Engineer: The target is the chaperone modulatory protein CbpM from Burkholderiales: MIATVLKSFPMDDSVLLSLQDIMRGCAQPETWVIELVQAGILEPLPAQAASPSEWRFASQALFTARAAWRLQHDLGVNLEGAALALDLISQLAELRAKLVRAGIEND

The starting nanobody is: EVQLVESGGGLVQAGGSLRLSCAASGSTLGIRRRGWYRQAPGKQRVVVASILKDGILEYSNSVKGRFTISRDNAKNTVYLQMNSLKPEDTAVYYCWLRRGKNLQYWGQGTQVTVSS

The predicted pose of the binder on its target:
């Protein structure tokens, strides 16, 4: 008897995070989150948002921001290095997914 | 190198519908966002709808509930279904996508004209 429907993958209308949500989830100041956006680590919505207060983020953005923080602090990379690493990890995941669909590699 | 080819524009009466298509040729690796912008005469180009890499859909307030963006990954094509069209929707519609941080690609644009 589970009456709860949990949206563990909010790919629809459900959860968009504000700038403040990212700040609180990472325990970091606004300037750090803005740097993540400027470095291309976070992808804000909408595409033409005029100011950071209008930004919204997919829920996955919190995990990405936390990964960026860990790269900076666990591995000592600067933010541009973290951006490169995360972009490459994302592209590898995309390529591996294509290989799995083609029957070449199991994840 | 991505090339974008739009189709489906035209003249339609208010209340009517049109479906725009945008086929992309070339590799889509690293595409973070794609969708549609429009530019009305004398106005700046503004976003209409987009799809993020993770599948999240974004609509401008002026088109929510009337327009639907979708994609067909097998055909590498993005669609914009435009219903309940209004004269203020008259514009050149541009297919658009962004690879990585800063690389943007634009189609040539397709005219949509909504007569009253």
């Amino acid at each position: 008897m589970i009456a709860t429907v949990l949206k563990s993958f909010p790919m629809d209308d459900s959860v968009l995070l504000s700038l403040q949500d990212i700040m609180r989830g990472c325990a970091q100041p606004e300037t750090w989150v803005i740097e993540l956006v400027q470095a291309g680590i976070l992808e804000p919505l909408p595409a033409q948002a005029a100011s950071p207060s209008e930004w919204r983020f997919a829920s996955q953005a919190l995990f990405t921001a936390r990964a960026a923080w860990r790269l900076q602090h666990d591995l000592g990379v600067n933010l541009e290095g973290a951006a490169l690493a995360l972009d490459l990890i994302s592209q590898l995941a995309e390529l591996r997914a294509k290989l799995v669909r083609a029957g070449i590699e199991n994840d | 190198e991505v090339q974008l080819v739009e189709s489906g524009g035209g003249l339609v009466q208010a209340g009517g519908s049109l479906r725009l298509s945008c086929a992309a040729s070339g590799s889509t690796l690293g595409i973070r966002r794609r969708g549609w912008y429009r530019q009305a005469p004398g106005k700046q180009r503004v976003v209409v709808a987009s799809i993020l890499k993770d599948g999240i859909l974004e609509y401008s307030n002026s088109v929510k509930g009337r327009f639907t963006i979708s994609r067909d990954n097998a055909k590498n094509t993005v669609y914009l279904q435009m219903n309940s069209l209004k004269p203020e929707d008259t514009a050149v519609y541009y297919c658009w996508l962004r690879r990585g941080k800063n690389l943007q690609y634009w189609g040539q644009g397709t005219q949509v004209t909504v007569s009253s």

How does it sit?

Analyst: All structures and outcomes here are computed predictions, not laboratory measurements. Numbering is sequential along each chain, not an antibody scheme. In CDR1, Leu29 and Gly30 meet a target helix around Glu94, and Arg32 pairs with target Asp87. CDR2 lies along the target loop containing Leu45 and Pro46, while binder Arg33 and Arg98 form salt bridges with target Glu43.

Engineer: Step 1 is K101M, in CDR3. What happens?

Analyst: Binder Lys101 hydrogen-bonds to the backbone of target Gln38 and rests against Ala39 and Gly40. The modelled interface deteriorates, with no reliable placement. Methionine's side chain cannot donate that bond, which may matter in this setting.

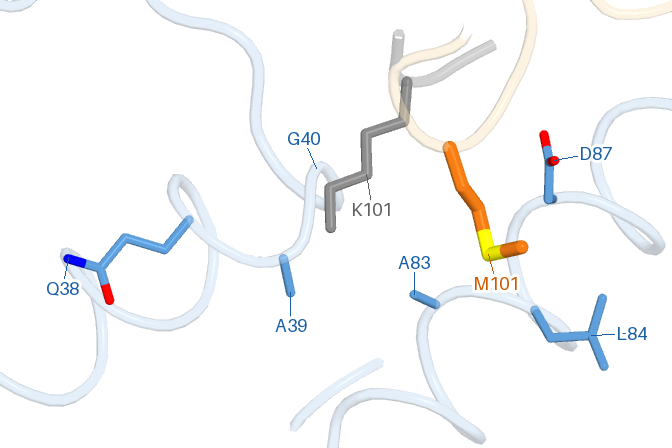
K101M, with the old side chain gray and the new orange, beside target Gln38, Ala39 and Gly40 in blue. Throughout, dashed lines are the polar contacts of just the one model drawn; a bond that most other predictions lack is treated as absent in the text.

Engineer: And R33M/K101M/N102K?

Analyst: Besides its salt bridge, binder Arg33 bonds to the target's Pro44 backbone; Lys101 holds target Gln38, and Asn102 has no stable partner. This variant is inferior by the score. Its pose is uncertain, but losing polar links at two sites could be responsible.

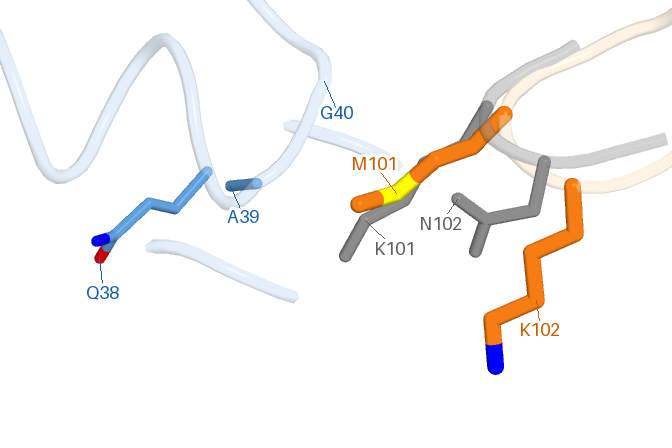
K101M/N102K overlaid on the earlier pose, near target Gln38, Ala39 and Gly40.

Engineer: What about L29V/L52R/D54I?

Analyst: Binder Leu29 lies against target Gln91, Glu94 and Leu95, Leu52 covers target Leu45, and Asp54 grazes target Met11 and Ala58. Predicted affinity falls. No dependable pose emerges; shortening one leucine and swapping another for a charge may spoil hydrophobic packing.

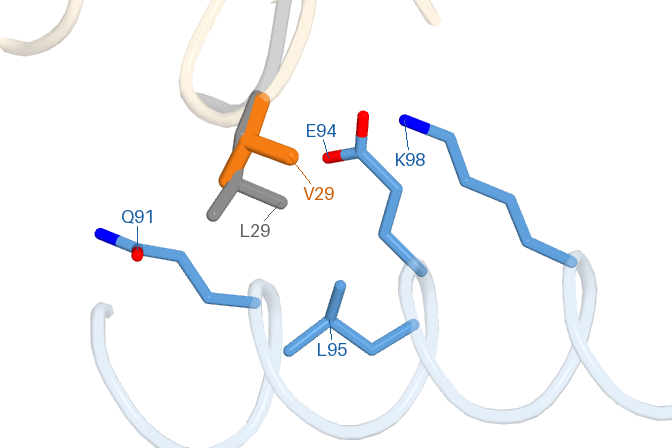
L29V overlaid on the earlier pose, near target Gln91, Glu94 and Leu95.

Engineer: Step 4 combines R33M/D54E/G100A/K101M.

Analyst: Binder Arg33 and Lys101 make their polar links, Asp54 only brushes the target, and Gly100 has no lasting contact. The modelled interface improves, making this the running best. The pose shifts: Met33 meets target Glu43, Glu54 target Gln60, and Ala100 target Asp87, while Met101 makes little contact. Binder Asn102 takes over the bond to target Gln38, and Arg32 trades its salt bridge for another backbone bond. Both methionines appeared in losing variants, so their value probably depends on context.

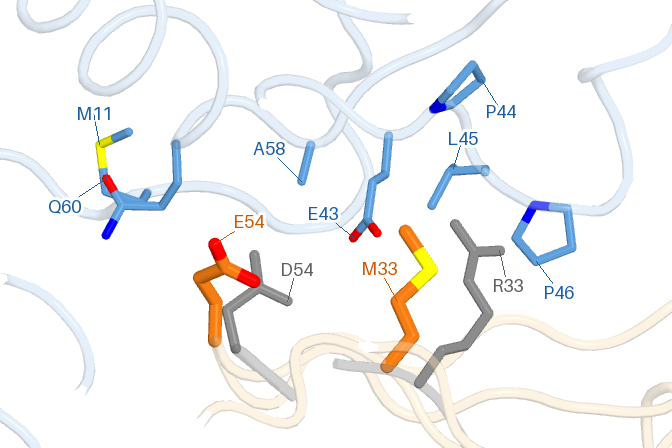
R33M/D54E with target Glu43, Pro44, Ala58 and Gln60.

Engineer: From there, what does L29I/K53W/E54S/R98P do?

Analyst: Those binder residues touch, respectively, the target's Glu94 helix, Ser90, Gln60 and Glu43. Predicted affinity falls sharply, leaving no trustworthy pose. Proline removes a salt bridge and might distort CDR3, though the blame cannot be separated.

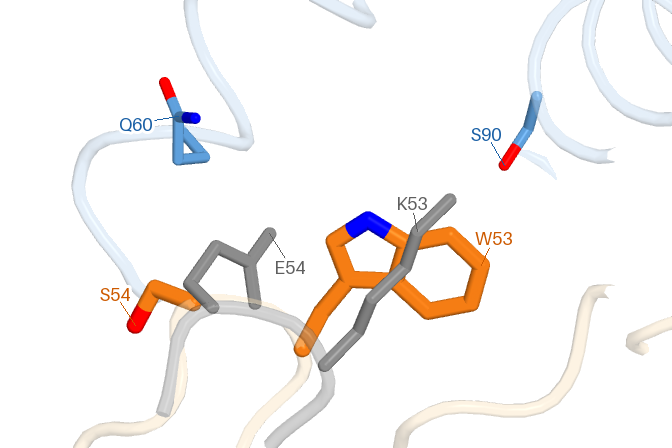
K53W/E54S overlaid on the earlier pose, near target Gln60 and Ser90.

Engineer: And G30S/R32L/E54K/E58K?

Analyst: Binder Gly30 bonds through its backbone to target Glu94, and Arg32 to the backbones of target Gly40 and Ile41. The glutamates touch target Gln60 and Leu45. The set is far inferior by the score. With the placement unresolved, lost arginine bonds and two charge reversals are only suspects.

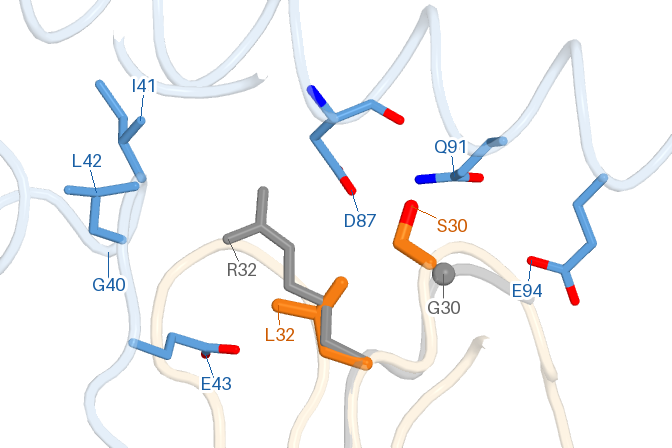
G30S/R32L overlaid on the earlier pose, near target Gly40, Ile41 and Glu94.

Engineer: Step 7 is K53F alone.

Analyst: Binder Lys53 hydrogen-bonds to target Ser90. The mutation is predicted to diminish binding greatly. The pose is unreliable, but a phenyl ring offers neither that bond nor lysine's charge, suggesting one or both matter.

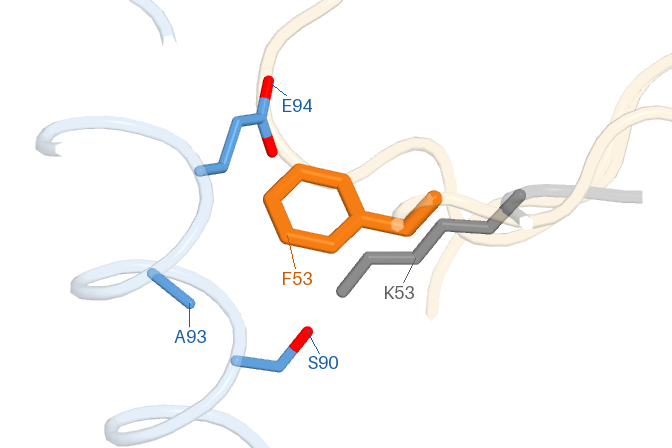
K53F with target Ser90, Ala93 and Glu94.

Engineer: How about S50I?

Analyst: Binder Ser50, in CDR2, makes no consistent target contact. The modelled interface deteriorates badly, with no settled pose. Contacts don't explain this; a bulkier, branched side chain might crowd its neighbours.

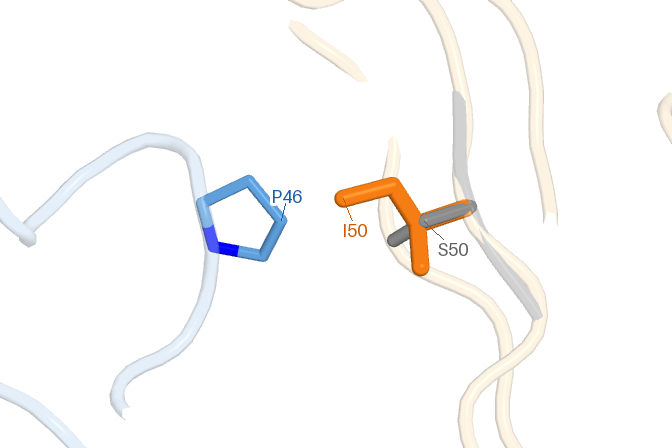
S50I overlaid on the earlier pose, near target Pro46.

Engineer: What does K53R give?

Analyst: It again replaces the binder lysine bonded to target Ser90. Predicted affinity falls, less steeply than with phenylalanine, and the placement is doubtful. Positive charge alone seems insufficient; lysine's size and bonding geometry may count too.

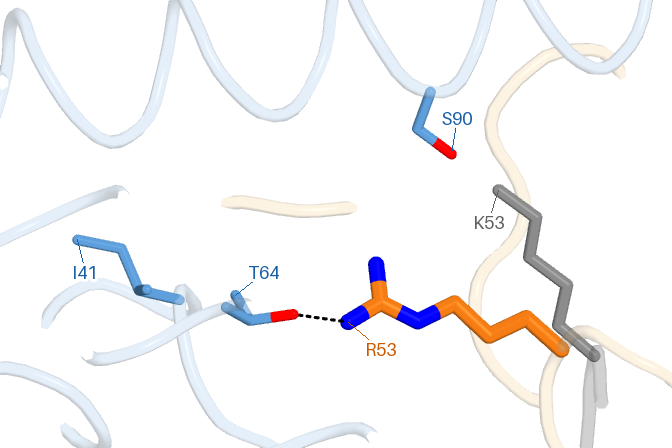
K53R with target Ile41, Thr64 and Ser90.

Engineer: Step 10 is L29F/R32Y/I56Y/N102L.

Analyst: Binder Leu29 rests on the target's Glu94 helix and Ile56 on target Ala58, while Arg32 and Asn102 bond to target backbone. By the score, this is much inferior. No clear pose results; three added rings and two altered hydrogen-bond donors may be too disruptive.

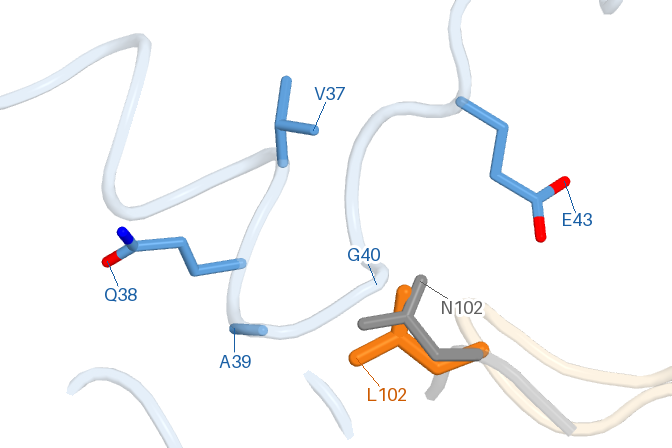
N102L overlaid on the earlier pose, near target Val37, Gln38 and Gly40.

Engineer: And E58D?

Analyst: Binder Glu58 sits against target Leu45. Predicted affinity rises markedly, and the mutation joins the running best. Asp58 touches the same leucine, so the contacts leave the gain unexplained. Perhaps the same charge on a shorter side chain fits more comfortably beside this loop.

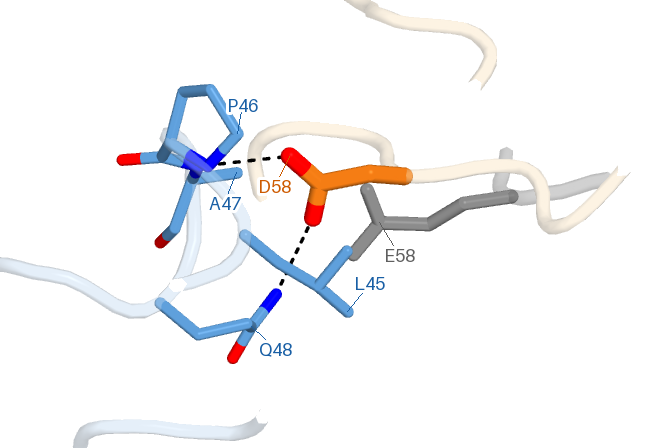
E58D with target Leu45, Pro46, Ala47 and Gln48.

Engineer: What happens with L52W?

Analyst: Binder Leu52 also leans on target Leu45. The swap is predicted to diminish binding. Tryptophan spreads across target Glu43 through Pro46, and binder Glu54 gains a hydrogen bond to target Gln60. More contact need not mean a better fit: the ring may crowd the loop or shield polar groups from water.

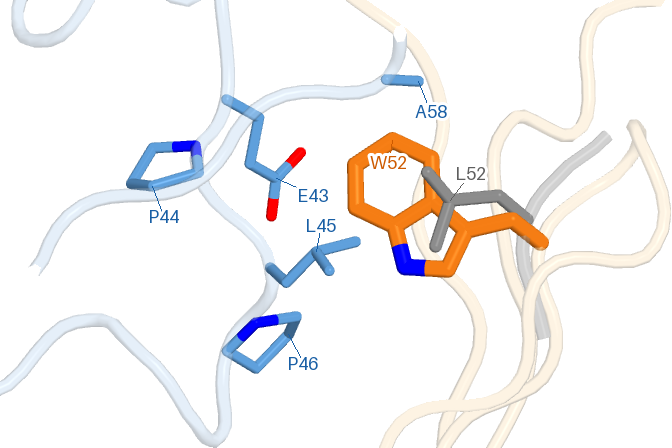
L52W with target Glu43, Pro44, Leu45 and Pro46.

Engineer: Step 13 is I56V/N102K/L103E.

Analyst: Binder Ile56 now touches target Leu16, Leu45 and Ala58, Asn102 bonds to the target's Gln38 backbone, and Leu103 has no regular partner. The combination is superior by the score and becomes the running best. Val56 keeps the same neighbours, and Glu103 still lacks a stable contact. Lys102 bonds to the backbone of target Val37 and lies along Gln38 and Gly40. Its reach may help here, but N102K is not isolated and also appeared in the losing step 2.

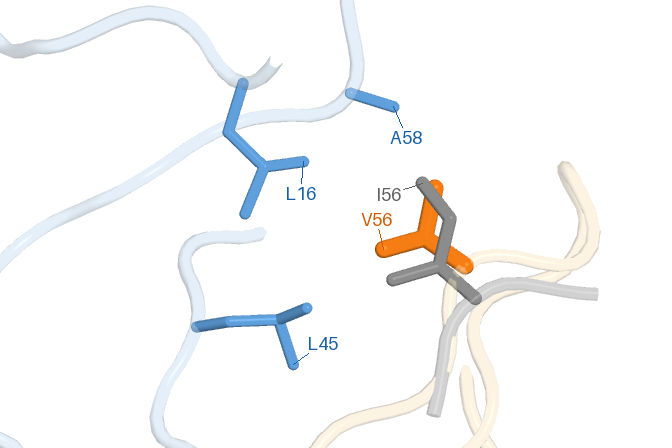
I56V with target Leu16, Leu45 and Ala58.

Engineer: What about E54Y/V56I/R98Y?

Analyst: Binder Glu54 contacts target Ala58 and Gln60, Val56 occupies its hydrophobic patch, and Arg98 pairs with target Glu43. The modelled interface deteriorates severely, without a credible pose. Isoleucine was accommodated earlier, so suspicion falls on the tyrosines, one of which removes the salt bridge.

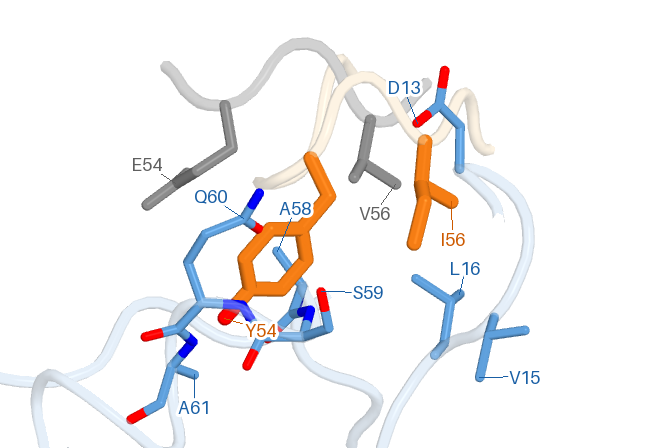
E54Y/V56I overlaid on the earlier pose, near target Leu16, Ala58 and Gln60.

Engineer: And R32Y/E54T/D58I/K102T?

Analyst: Binder Arg32 now rests on target Glu43, Glu54 on target Ala58 and Gln60, and Asp58 on target Leu45 and Pro46; Lys102 bonds to target Val37. Predicted affinity falls a long way. The geometry is uncertain, though removing four charged side chains, including the favorable aspartate, could contribute.

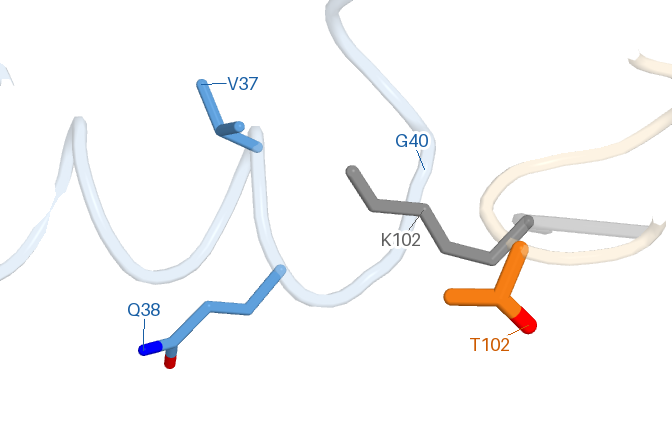
K102T overlaid on the earlier pose, near target Val37, Gln38 and Gly40.

Engineer: Step 16 is R32S/L52Y/R98K.

Analyst: All three binder residues touch target Glu43, and Leu52 also meets target Leu45. The result is far inferior by the score. Lys98 keeps the salt bridge and Tyr52 bonds to the target's Pro44 backbone, but Ser32 scarcely reaches Glu43. Binder Met33 and Val56 both lose target Leu45, so looser packing may outweigh the added bond.

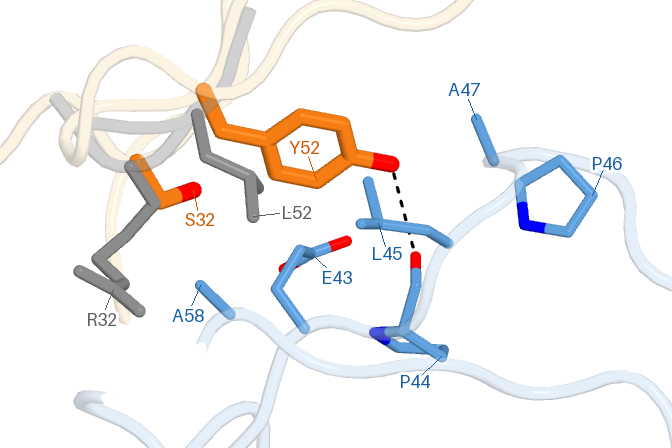
R32S/L52Y with target Glu43, Pro44 and Leu45.

Engineer: How does T28Y/L29Y/M101L fare?

Analyst: Binder Thr28 skims target Glu94 and Lys98, Leu29 lies on that helix, and Met101 now meets target Ala83 and Leu84. Predicted affinity is essentially unchanged, so the running best stays. Tyr28 remains peripheral, Tyr29 contacts target Leu95 and Lys98, and Leu101 keeps methionine's partners. These sites may be tolerant, or opposing effects may cancel.

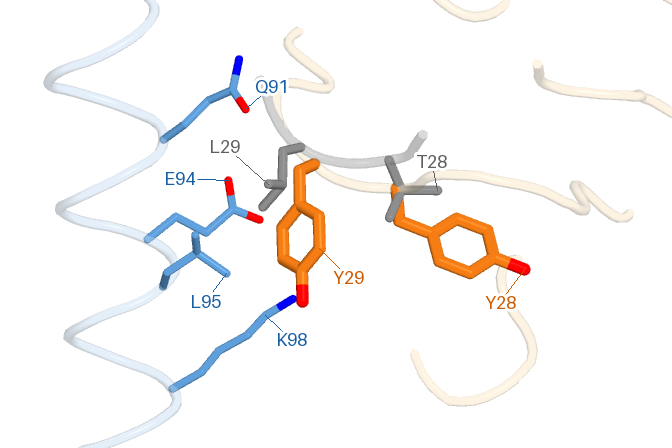
T28Y/L29Y with target Gln91, Glu94, Leu95 and Lys98.

Engineer: Which design is best overall?

Analyst: The one from step 13, carrying R33M/D54E/I56V/E58D/G100A/K101M/N102K/L103E. It is far superior to the start by the score, and its interface is confidently modelled.

Its sequence is: EVQLVESGGGLVQAGGSLRLSCAASGSTLGIRMRGWYRQAPGKQRVVVASILKEGVLDYSNSVKGRFTISRDNAKNTVYLQMNSLKPEDTAVYYCWLRRAMKEQYWGQGTQVTVSS

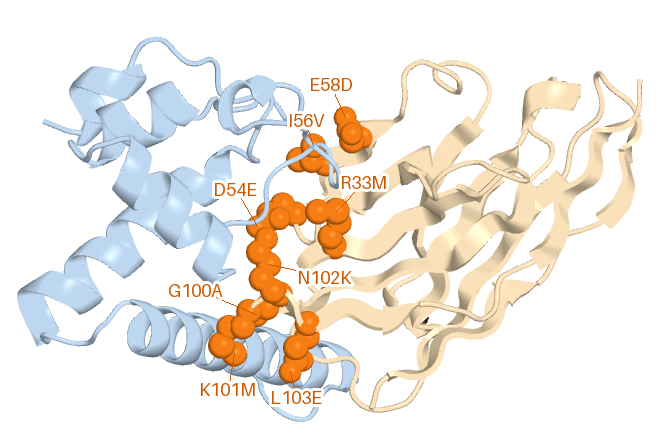
The final complex, with the target pale blue, the binder pale orange and side chains that differ from the start as orange spheres.

Engineer: So what does this target want from a binder?

Analyst: The predictions favor moderately sized hydrophobic side chains around target Leu45, supplied by binder Met33, Leu52 and Val56. Beside them sits the short Asp58, the only gain traced to a single mutation. They also favor binder Lys53 for target Ser90 and a positive residue, here Arg98, facing target Glu43.

Further support comes from binder Leu29 and Gly30 on the target's Glu94 helix, framework contacts with target Gln48, a nonpolar residue 101 against target Ala83 and Leu84, and a donor at binder position 102 for the target backbone.

The predictions argue against isoleucine at binder position 50, tryptophan at 52, and phenylalanine or arginine at 53. Replacing binder Arg32 or Arg98 also looks risky, although that evidence comes only from combined mutations.